# Minibinder substitutions against a 4'-phosphopantetheinyl transferase domain-containing protein

The target was a 4'-phosphopantetheinyl transferase domain-containing protein from Actinomycetes.

Target sequence: MRVAVAAIDDVELHPADVQAAAHLSVVRAHEYAAARGLLRSLLAELGEVKIAVRESGQPYLPDHSDLSISLAHDGGYVAAACRRGKGLGVGVDVQLPVSASPGLLRRCGVGELAELPEGERDLEFAWVWTVQEACVKATGEGLSGRPWTIPVARGQASGTWRGVRWSRLRHSAVPVSVAFLEAP

Starting binder sequence: MTELEKKRILLQPFINRGMSPEQAEAQWEKQKATGLFDDEDIEFLSEIDFSDVGYTVDENGKLVKIKK

This is the structural model for those sequences.
């Protein structure tokens, strides 16, 4: 399994991804193309790959059914992950801090964060959310997997949930987490 | 909350995450059949939608493209 995170300005864009994003606003087009450019750097040994999107919105490699991929973007950052194994899902998520209300914190299982200073609270919530989102991306459920129900303790660096392994990328300057389905 | 309001609130976060209009309609039919999200979950879904992607539910319950 491979994972990367980068600022969008640091990513080399592929002409095919730029063309595929031509209908989007300038900012959205850059995020779209940068996330895919980052993925292509992880897959450089495969040469040119075709990147498609399912009706769910999930990206995939139609010519490489033995590879699973995940893409994310937020706040001028992109993340990409890939893994080998047919049907073995992977998820990655990046989230810059957001203003986290007490209600939001409680519903996501981290109500105790409301007692922290605003900056520390919002940063830790973003980390928790990246884990929760990465997990449901790995299963392919997205929001139907009810990511807010996934238990993540304050400062917890890694864990498991319903056969998914997850880990915070704790060296990252921005909140980024990865998750993958455990093999049977 | 009205049925239309529930549909709008529930589907917007899925659409913002890249779900097609066709799949969003299927998601709504699934919600009606199974009750996967209760009313508290539906209200909560608006709090976890951190971005907009250009579709919404109009006054007739139909998915339509919005201008940004």
């Amino acid at each position: 399994m491979r994972v990367a995170v980068a600022a969008i300005d640091d990513v080399e864009l592929h002409p095919a991804d730029v063309q595929a994003a031509a209908h989007l606003s300038v900012v959205r087009a850059h995020e779209y193309a940068a996330a895919r450019g980052l993925l292509r750097s992880l897959l450089a040994e495969l040469g040119e790959v075709k990147i498609a999107v399912r009706e769910s919105g999930q990206p995939y490699l139609p010519d490489h059914s033995d590879l699973s991929i995940s893409l994310a973007h937020d706040g001028g950052y992109v993340a990409a992950a890939c893994r080998r194994g047919k049907g073995l899902g992977v998820g990655v998520d990046v989230q810059l801090p957001v203003s986290a209300s007490p209600g939001l914190l409680r519903r996501c299982g981290v109500g105790e964060l409301a007692e922290l200073p605003e900056g520390e609270r919002d940063l830790e919530f973003a980390w928790v959310w990246t884990v929760q989102e990465a997990c449901v991306k790995a299963t392919g459920e997205g929001l139907s997997g009810r990511p807010w129900t996934i238990p993540v303790a304050r400062g917890q660096a890694s864990g498991t949930w319903r056969g998914v392994r997850w880990s915070r990328l704790r060296h990252s300057a921005v909140p980024v987490s990865v998750a993958f389905l455990e093999a049977p | 909350m009205t049925e239309l309001e529930k549909k709008r609130i529930l589907l917007q976060p899925f659409i913002n995450r890249g779900m097609s209009p066709e799949q969003a309609e299927a998601q709504w039919e699934k919600q009606k059949a199974t009750g996967l999200f209760d009313d508290e979950d539906i209200e909560f879904l608006s709090e976890i939608d951190f971005s907009d992607v250009g579709y919404t539910v109009d006054e007739n319950g139909k998915l339509v493209k919005i201008k940004k």

All structures and binding outcomes described here were computed by a model, and none was measured.

1. D41W replaced the binder's Asp41, a third-helix residue that formed salt bridges with target Arg107 and Arg146. The substitution was predicted to impair binding, and the starting design remained the baseline. The variant could not be placed reliably on the target, probably because a bulky, neutral indole cannot pair with arginines as a carboxylate does.

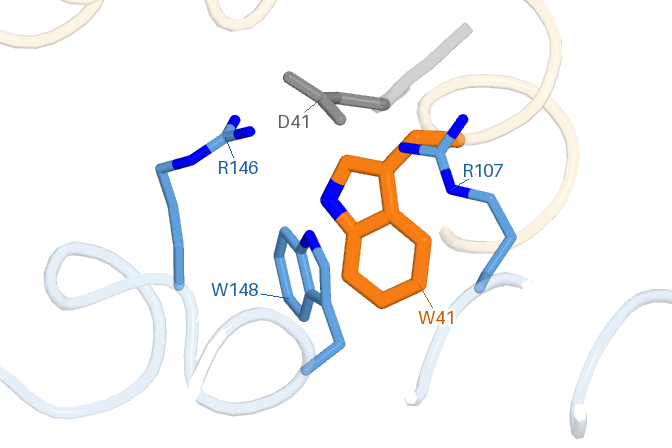
D41W overlaid on the baseline pose, with the old side chain in gray, the new one in orange, and target Arg107, Arg146 and Trp148 in blue. Here and below, any dashes link polar atoms that lie close in one sampled model; only those that persist from model to model count as bonds in the text.

2. E40K reversed the charge of the binder's neighbouring Glu40, which only grazed target Arg107. The result was a predicted loss, and the baseline stood. No dependable binding mode emerged. Even at the interface's edge, a lysine may be repelled by the target's arginine.

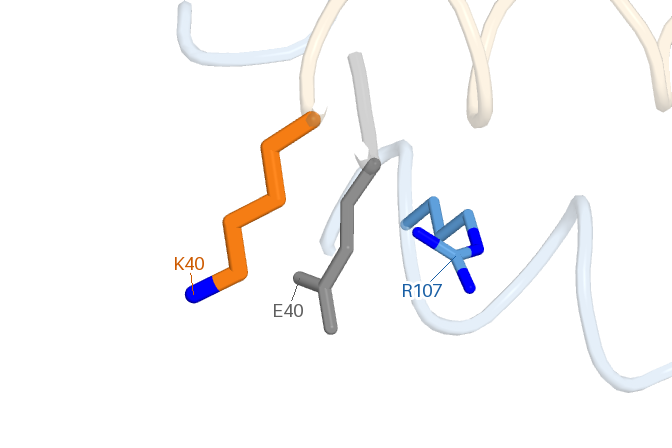
E40K beside target Arg107.

3. I48E put an acid in place of binder Ile48, which rested against target Trp129 and Trp148 from the third helix. It was predicted to be deleterious and was dropped. The modelled complex became uncertain, plausibly because burying a carboxylate against these rings costs hydration and gives up hydrophobic contact.

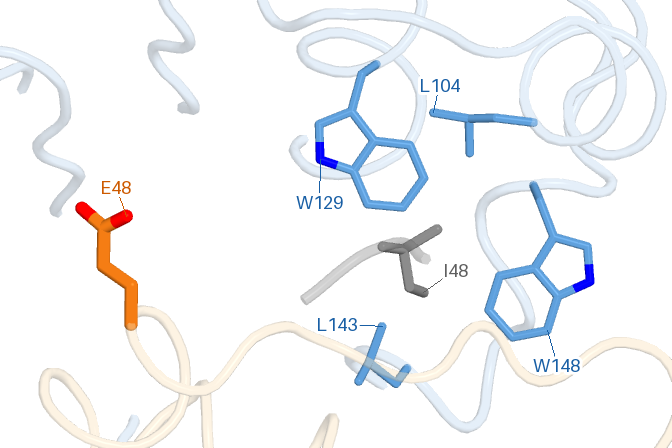
I48E overlaid on the baseline pose, with target Leu104, Trp129, Leu143 and Trp148.

4. P13A changed Pro13 in the binder's first helix, where it lightly touched target Leu143. This was predicted to improve binding, and the variant became the baseline. Ala13 touched that leucine just as lightly, but the binder shifted. Its Asn16 gained hydrogen bonds to target Arg28 and His73, and its Met19 settled against target Ser56. Binder Ser20 lost its backbone-to-backbone bond to target Glu55, while binder Ile48 and Phe50 left target Trp148 and Val98, respectively. Removing proline may have relaxed the helix and allowed this rearrangement.

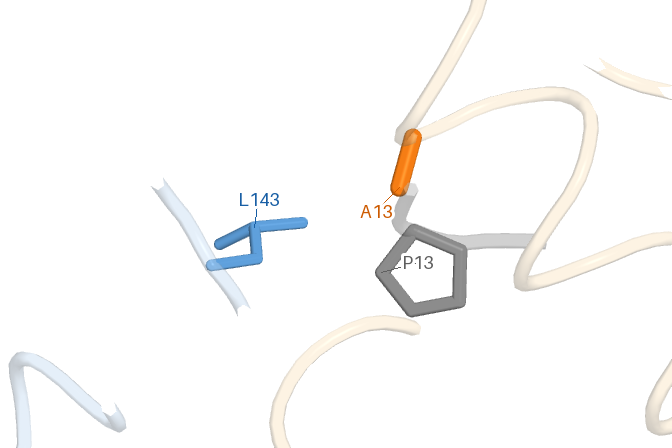
P13A beside target Leu143.

5. N16Y placed an aromatic ring at binder Asn16, the first-helix residue now hydrogen-bonded to target Arg28 and His73. A large predicted loss followed, so asparagine stayed. The variant had no reliable docking, suggesting that tyrosine could not reproduce the compact amide's bonding geometry.

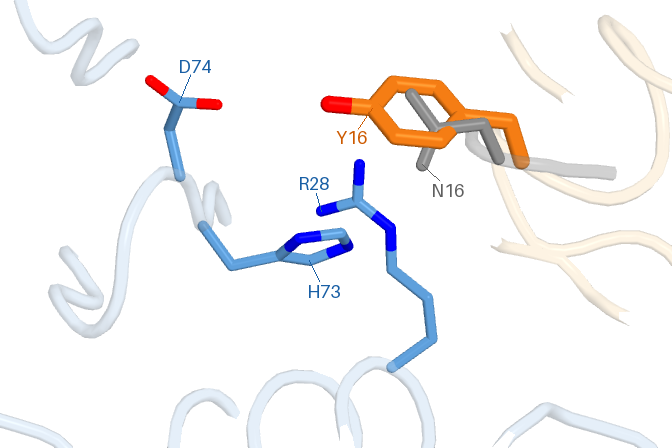
N16Y with target Arg28, His73 and Asp74.

6. F50Y added a hydroxyl to binder Phe50, a loop residue with no consistent target contact in the baseline. The predicted gain was large, and the substitution was carried forward. Tyr50 only brushed target Val27 and Arg28, but binder Val53 gained a backbone-to-backbone hydrogen bond with target Ser25, and binder Tyr55 a hydrogen bond to target His23. The benefit may have been indirect, with the more polar ring favoring a loop arrangement that brought these residues to the target.

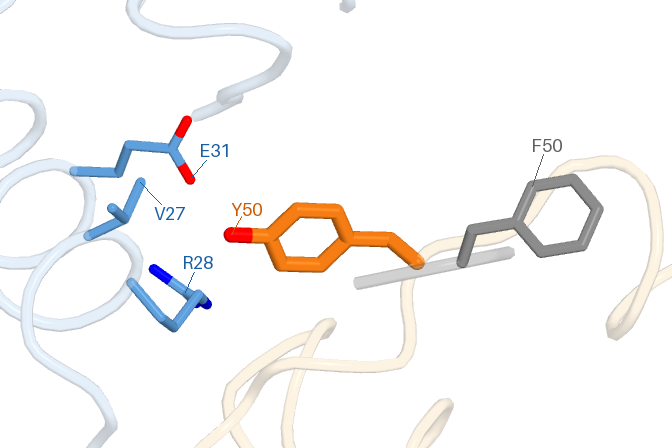
F50Y with target Val27, Arg28 and Glu31.

7. D38A removed the carboxylate of binder Asp38, a loop residue salt-bridged to target Arg107. It was predicted to be strongly deleterious and was not kept. Ala38 made no lasting contact. The binder also lost Glu40's salt bridge to target Arg107, along with Asn16's backbone bond to target Arg28 and its bond to target His73. New contacts from binder Arg17 to target Gly142 and binder Asp52 to target Arg28 apparently did not compensate. The aspartate may have helped hold the whole binder in register.

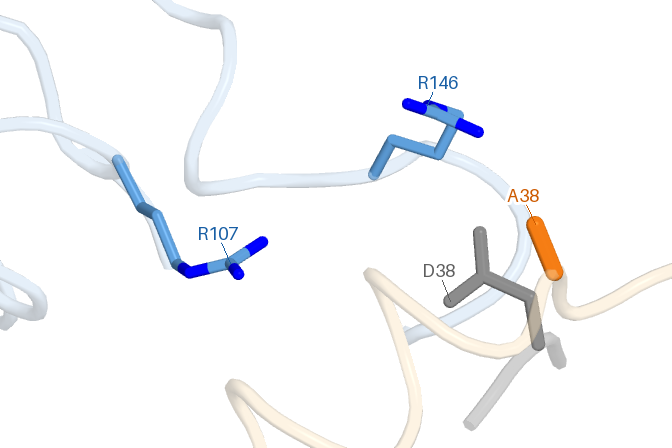
D38A with target Arg107 and Arg146.

8. M19E introduced a charge at binder Met19, which lay against target Ser56 from the loop after the first helix. Binding was predicted to be greatly impaired, and the baseline was unchanged. The variant's placement was unreliable. Glutamate may have sacrificed methionine's packing while bringing a like charge near target Glu55.

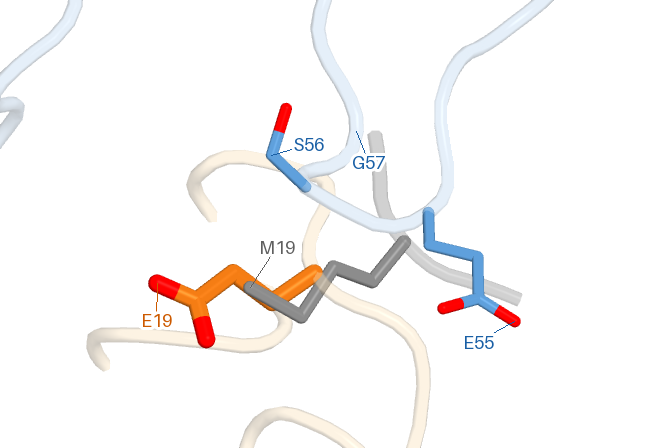
M19E with target Glu55, Ser56 and Gly57.

9. D52L exchanged the binder's loop residue Asp52, whose backbone hydrogen-bonded to target Ser25, for leucine. The variant showed a large predicted loss and was set aside. It gave no trustworthy complex. A backbone contact does not readily explain this sensitivity, although aspartate may have supported the loop's shape.

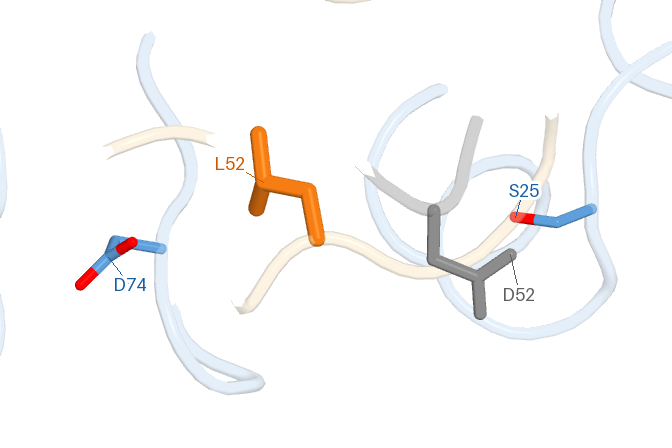
D52L overlaid on the baseline pose, with target Ser25 and Asp74.

10. V53D altered the next binder loop residue, Val53, which paired backbone to backbone with target Ser25. This was predicted to impair binding severely, and valine was retained. Asp53 formed a salt bridge with target Arg28 in place of that pairing. Binder Asn16 lost its backbone bond to that arginine and its bond to target His73, and binder Tyr55 lost its bond to target His23. The new charge pair probably drew the loop out of a more favorable arrangement.

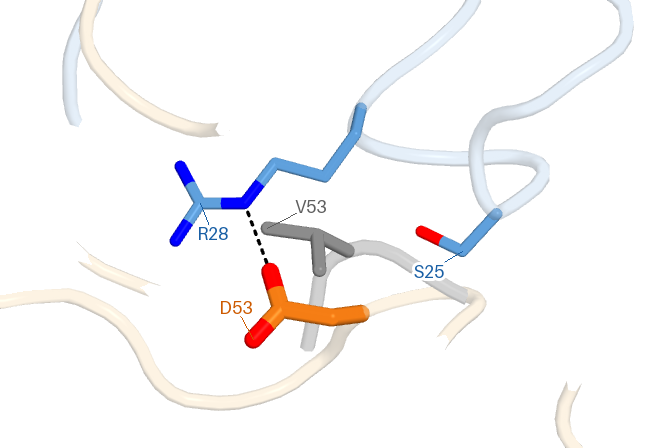
V53D with target Ser25 and Arg28.

11. I15L moved the side-chain branch of binder Ile15, a first-helix residue in marginal contact with target Leu24 and Arg28. The predicted loss was large, leaving the baseline as it was. Leu15 grazed only the arginine, and the hydrogen bonds from binder Val53 and Tyr55 to target Ser25 and His23 disappeared. Isoleucine's shape may have helped seat that segment, though its own faint contacts explain little.

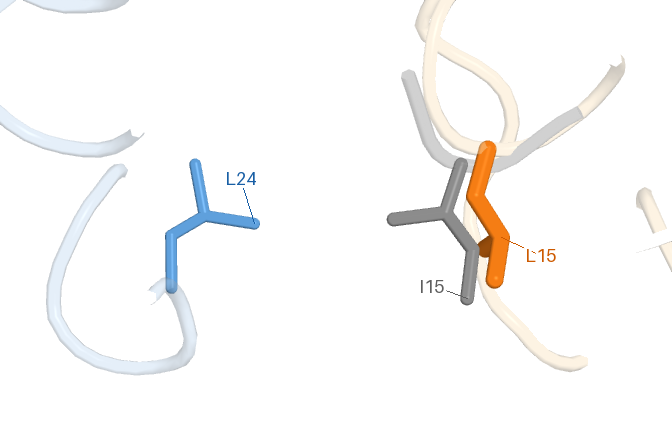
I15L beside target Leu24.

12. R17E reversed the charge of Arg17 in the binder's first helix, which formed a salt bridge with target Glu133 and leaned on target Leu143. It was predicted to be highly deleterious and was discarded. Glu17 kept the leucine contact but sat close to the target's glutamate, making repulsion the likely cause. Binder Asn16 lost its backbone bond to target Arg28 and its bond to target His73, and binder Asp38 lost its bridge to target Arg107. Added contacts from binder Asp41 to target Arg146 and binder Asp52 to target Arg28 seemed insufficient to offset this.

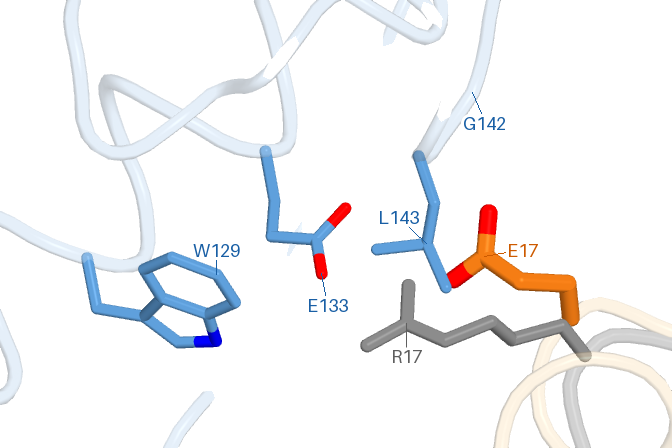
R17E with target Trp129, Glu133, Gly142 and Leu143.

13. D41Y substituted tyrosine for binder Asp41, which bridged target Arg107 and Arg146 and now also lay against target Trp148. The outcome was a large predicted loss, and aspartate stayed. As with tryptophan here, no convincing binding mode was found, consistent with a need for negative charge, small size or both.

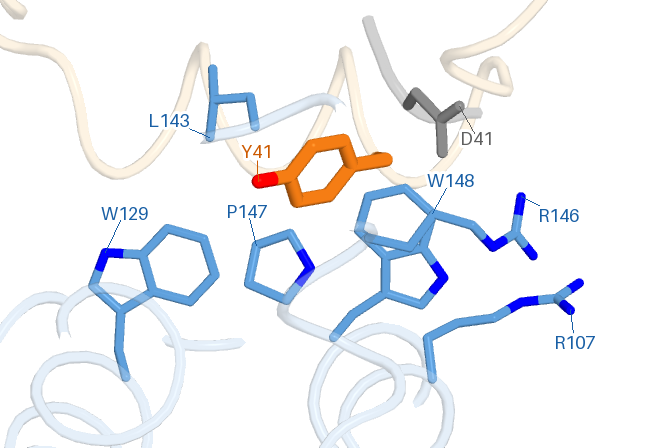
D41Y with target Arg107, Trp129, Leu143, Arg146, Pro147 and Trp148.

14. N16S shortened binder Asn16, which hydrogen-bonded to target Arg28 and His73 and also reached that arginine through its backbone. The substitution was predicted to impair binding greatly and was not adopted. The binder's position became uncertain. Since both a larger and a smaller residue fared poorly, the amide's particular reach and bonding pattern probably mattered.

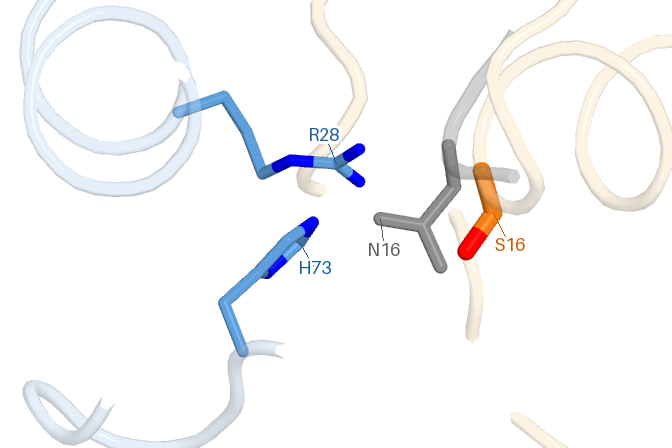
N16S with target Arg28 and His73.

15. F44V reduced the size of Phe44 in the binder's third helix, which nestled among target Leu104, Arg107, Cys108, Trp129 and Trp148. It was predicted to be beneficial and joined the baseline. Val44 retained these partners except the cysteine, while binder Glu40 gained packing against target Arg107, and binder Leu45 against target Trp148. A smaller hydrophobic residue may have let the helix sit closer.

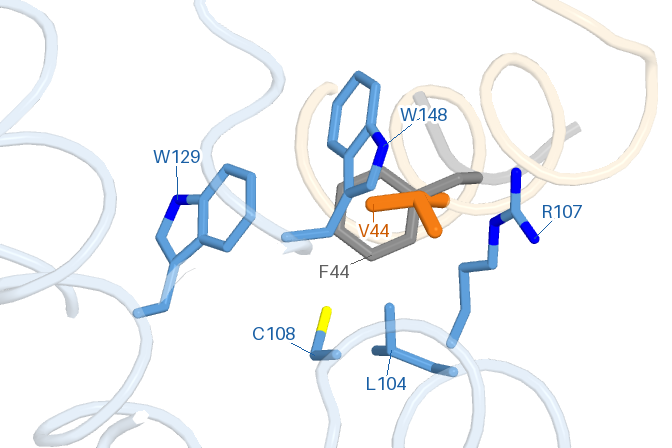
F44V with target Leu104, Arg107, Cys108, Trp129 and Trp148.

16. K68Y replaced the binder's C-terminal Lys68, which skimmed target Ser25 and Val26. It brought a predicted gain and was kept. Tyr68 made only a faint contact with target Ser25, so the contacts do not explain the improvement.

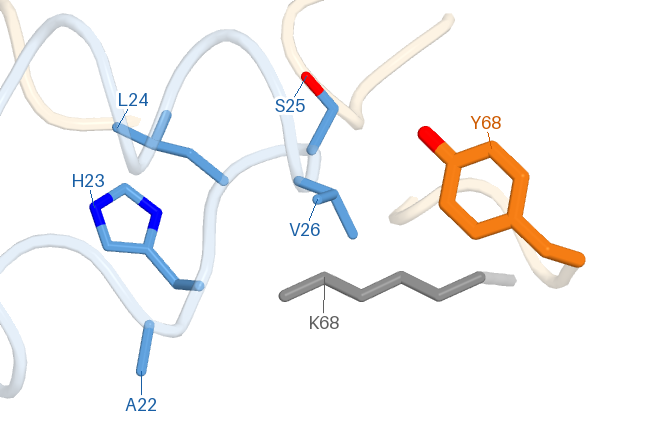
K68Y with target Ala22, His23, Leu24, Ser25 and Val26.

The best design combined P13A, F44V, F50Y and K68Y. It showed a large predicted gain over the start, and its interface was modelled with confidence.

Final binder sequence: MTELEKKRILLQAFINRGMSPEQAEAQWEKQKATGLFDDEDIEVLSEIDYSDVGYTVDENGKLVKIKY

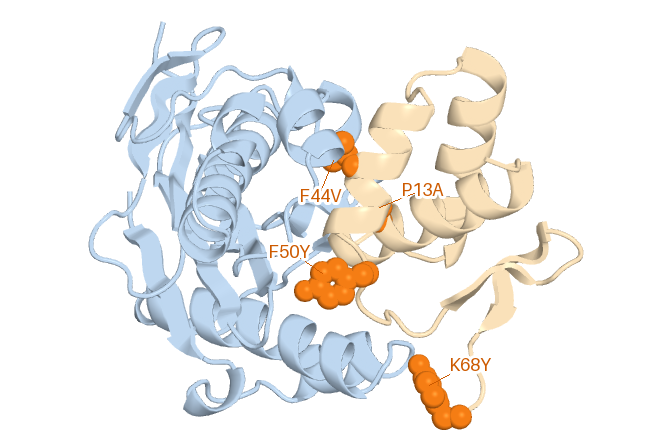
The whole final complex, with the target in pale blue, the binder in pale orange and the side chains that differ from the start as orange spheres.

The predictions favor a binder that complements the target's charges: Asp38, Glu40 and Asp41 facing target Arg107, Asp41 also reaching target Arg146, and Arg17 facing target Glu133. They also favor hydrophobic side chains at binder positions 44 and 48, against the target surface around Leu104, Phe125, Trp129 and Trp148, with valine preferred to phenylalanine at 44. Binder Phe14, Phe37 and Leu45 covered target Leu143, but were never varied.

Elsewhere on the binder, the predictions favor alanine over proline at 13, isoleucine at 15, methionine at 19, and asparagine at 16 for its hydrogen bonds to target Arg28 and His73. Tyrosine is preferred at binder positions 50 and 68, with binder Asp52, Val53 and Tyr55 lying along the target loop that carries His23 and Ser25. They disfavor removing or reversing the paired charges, putting aromatic residues at 16 or 41, shortening 16 to serine, placing leucine at 15 or 52, and introducing acids at 19, 48 or 53, even where a new salt bridge results.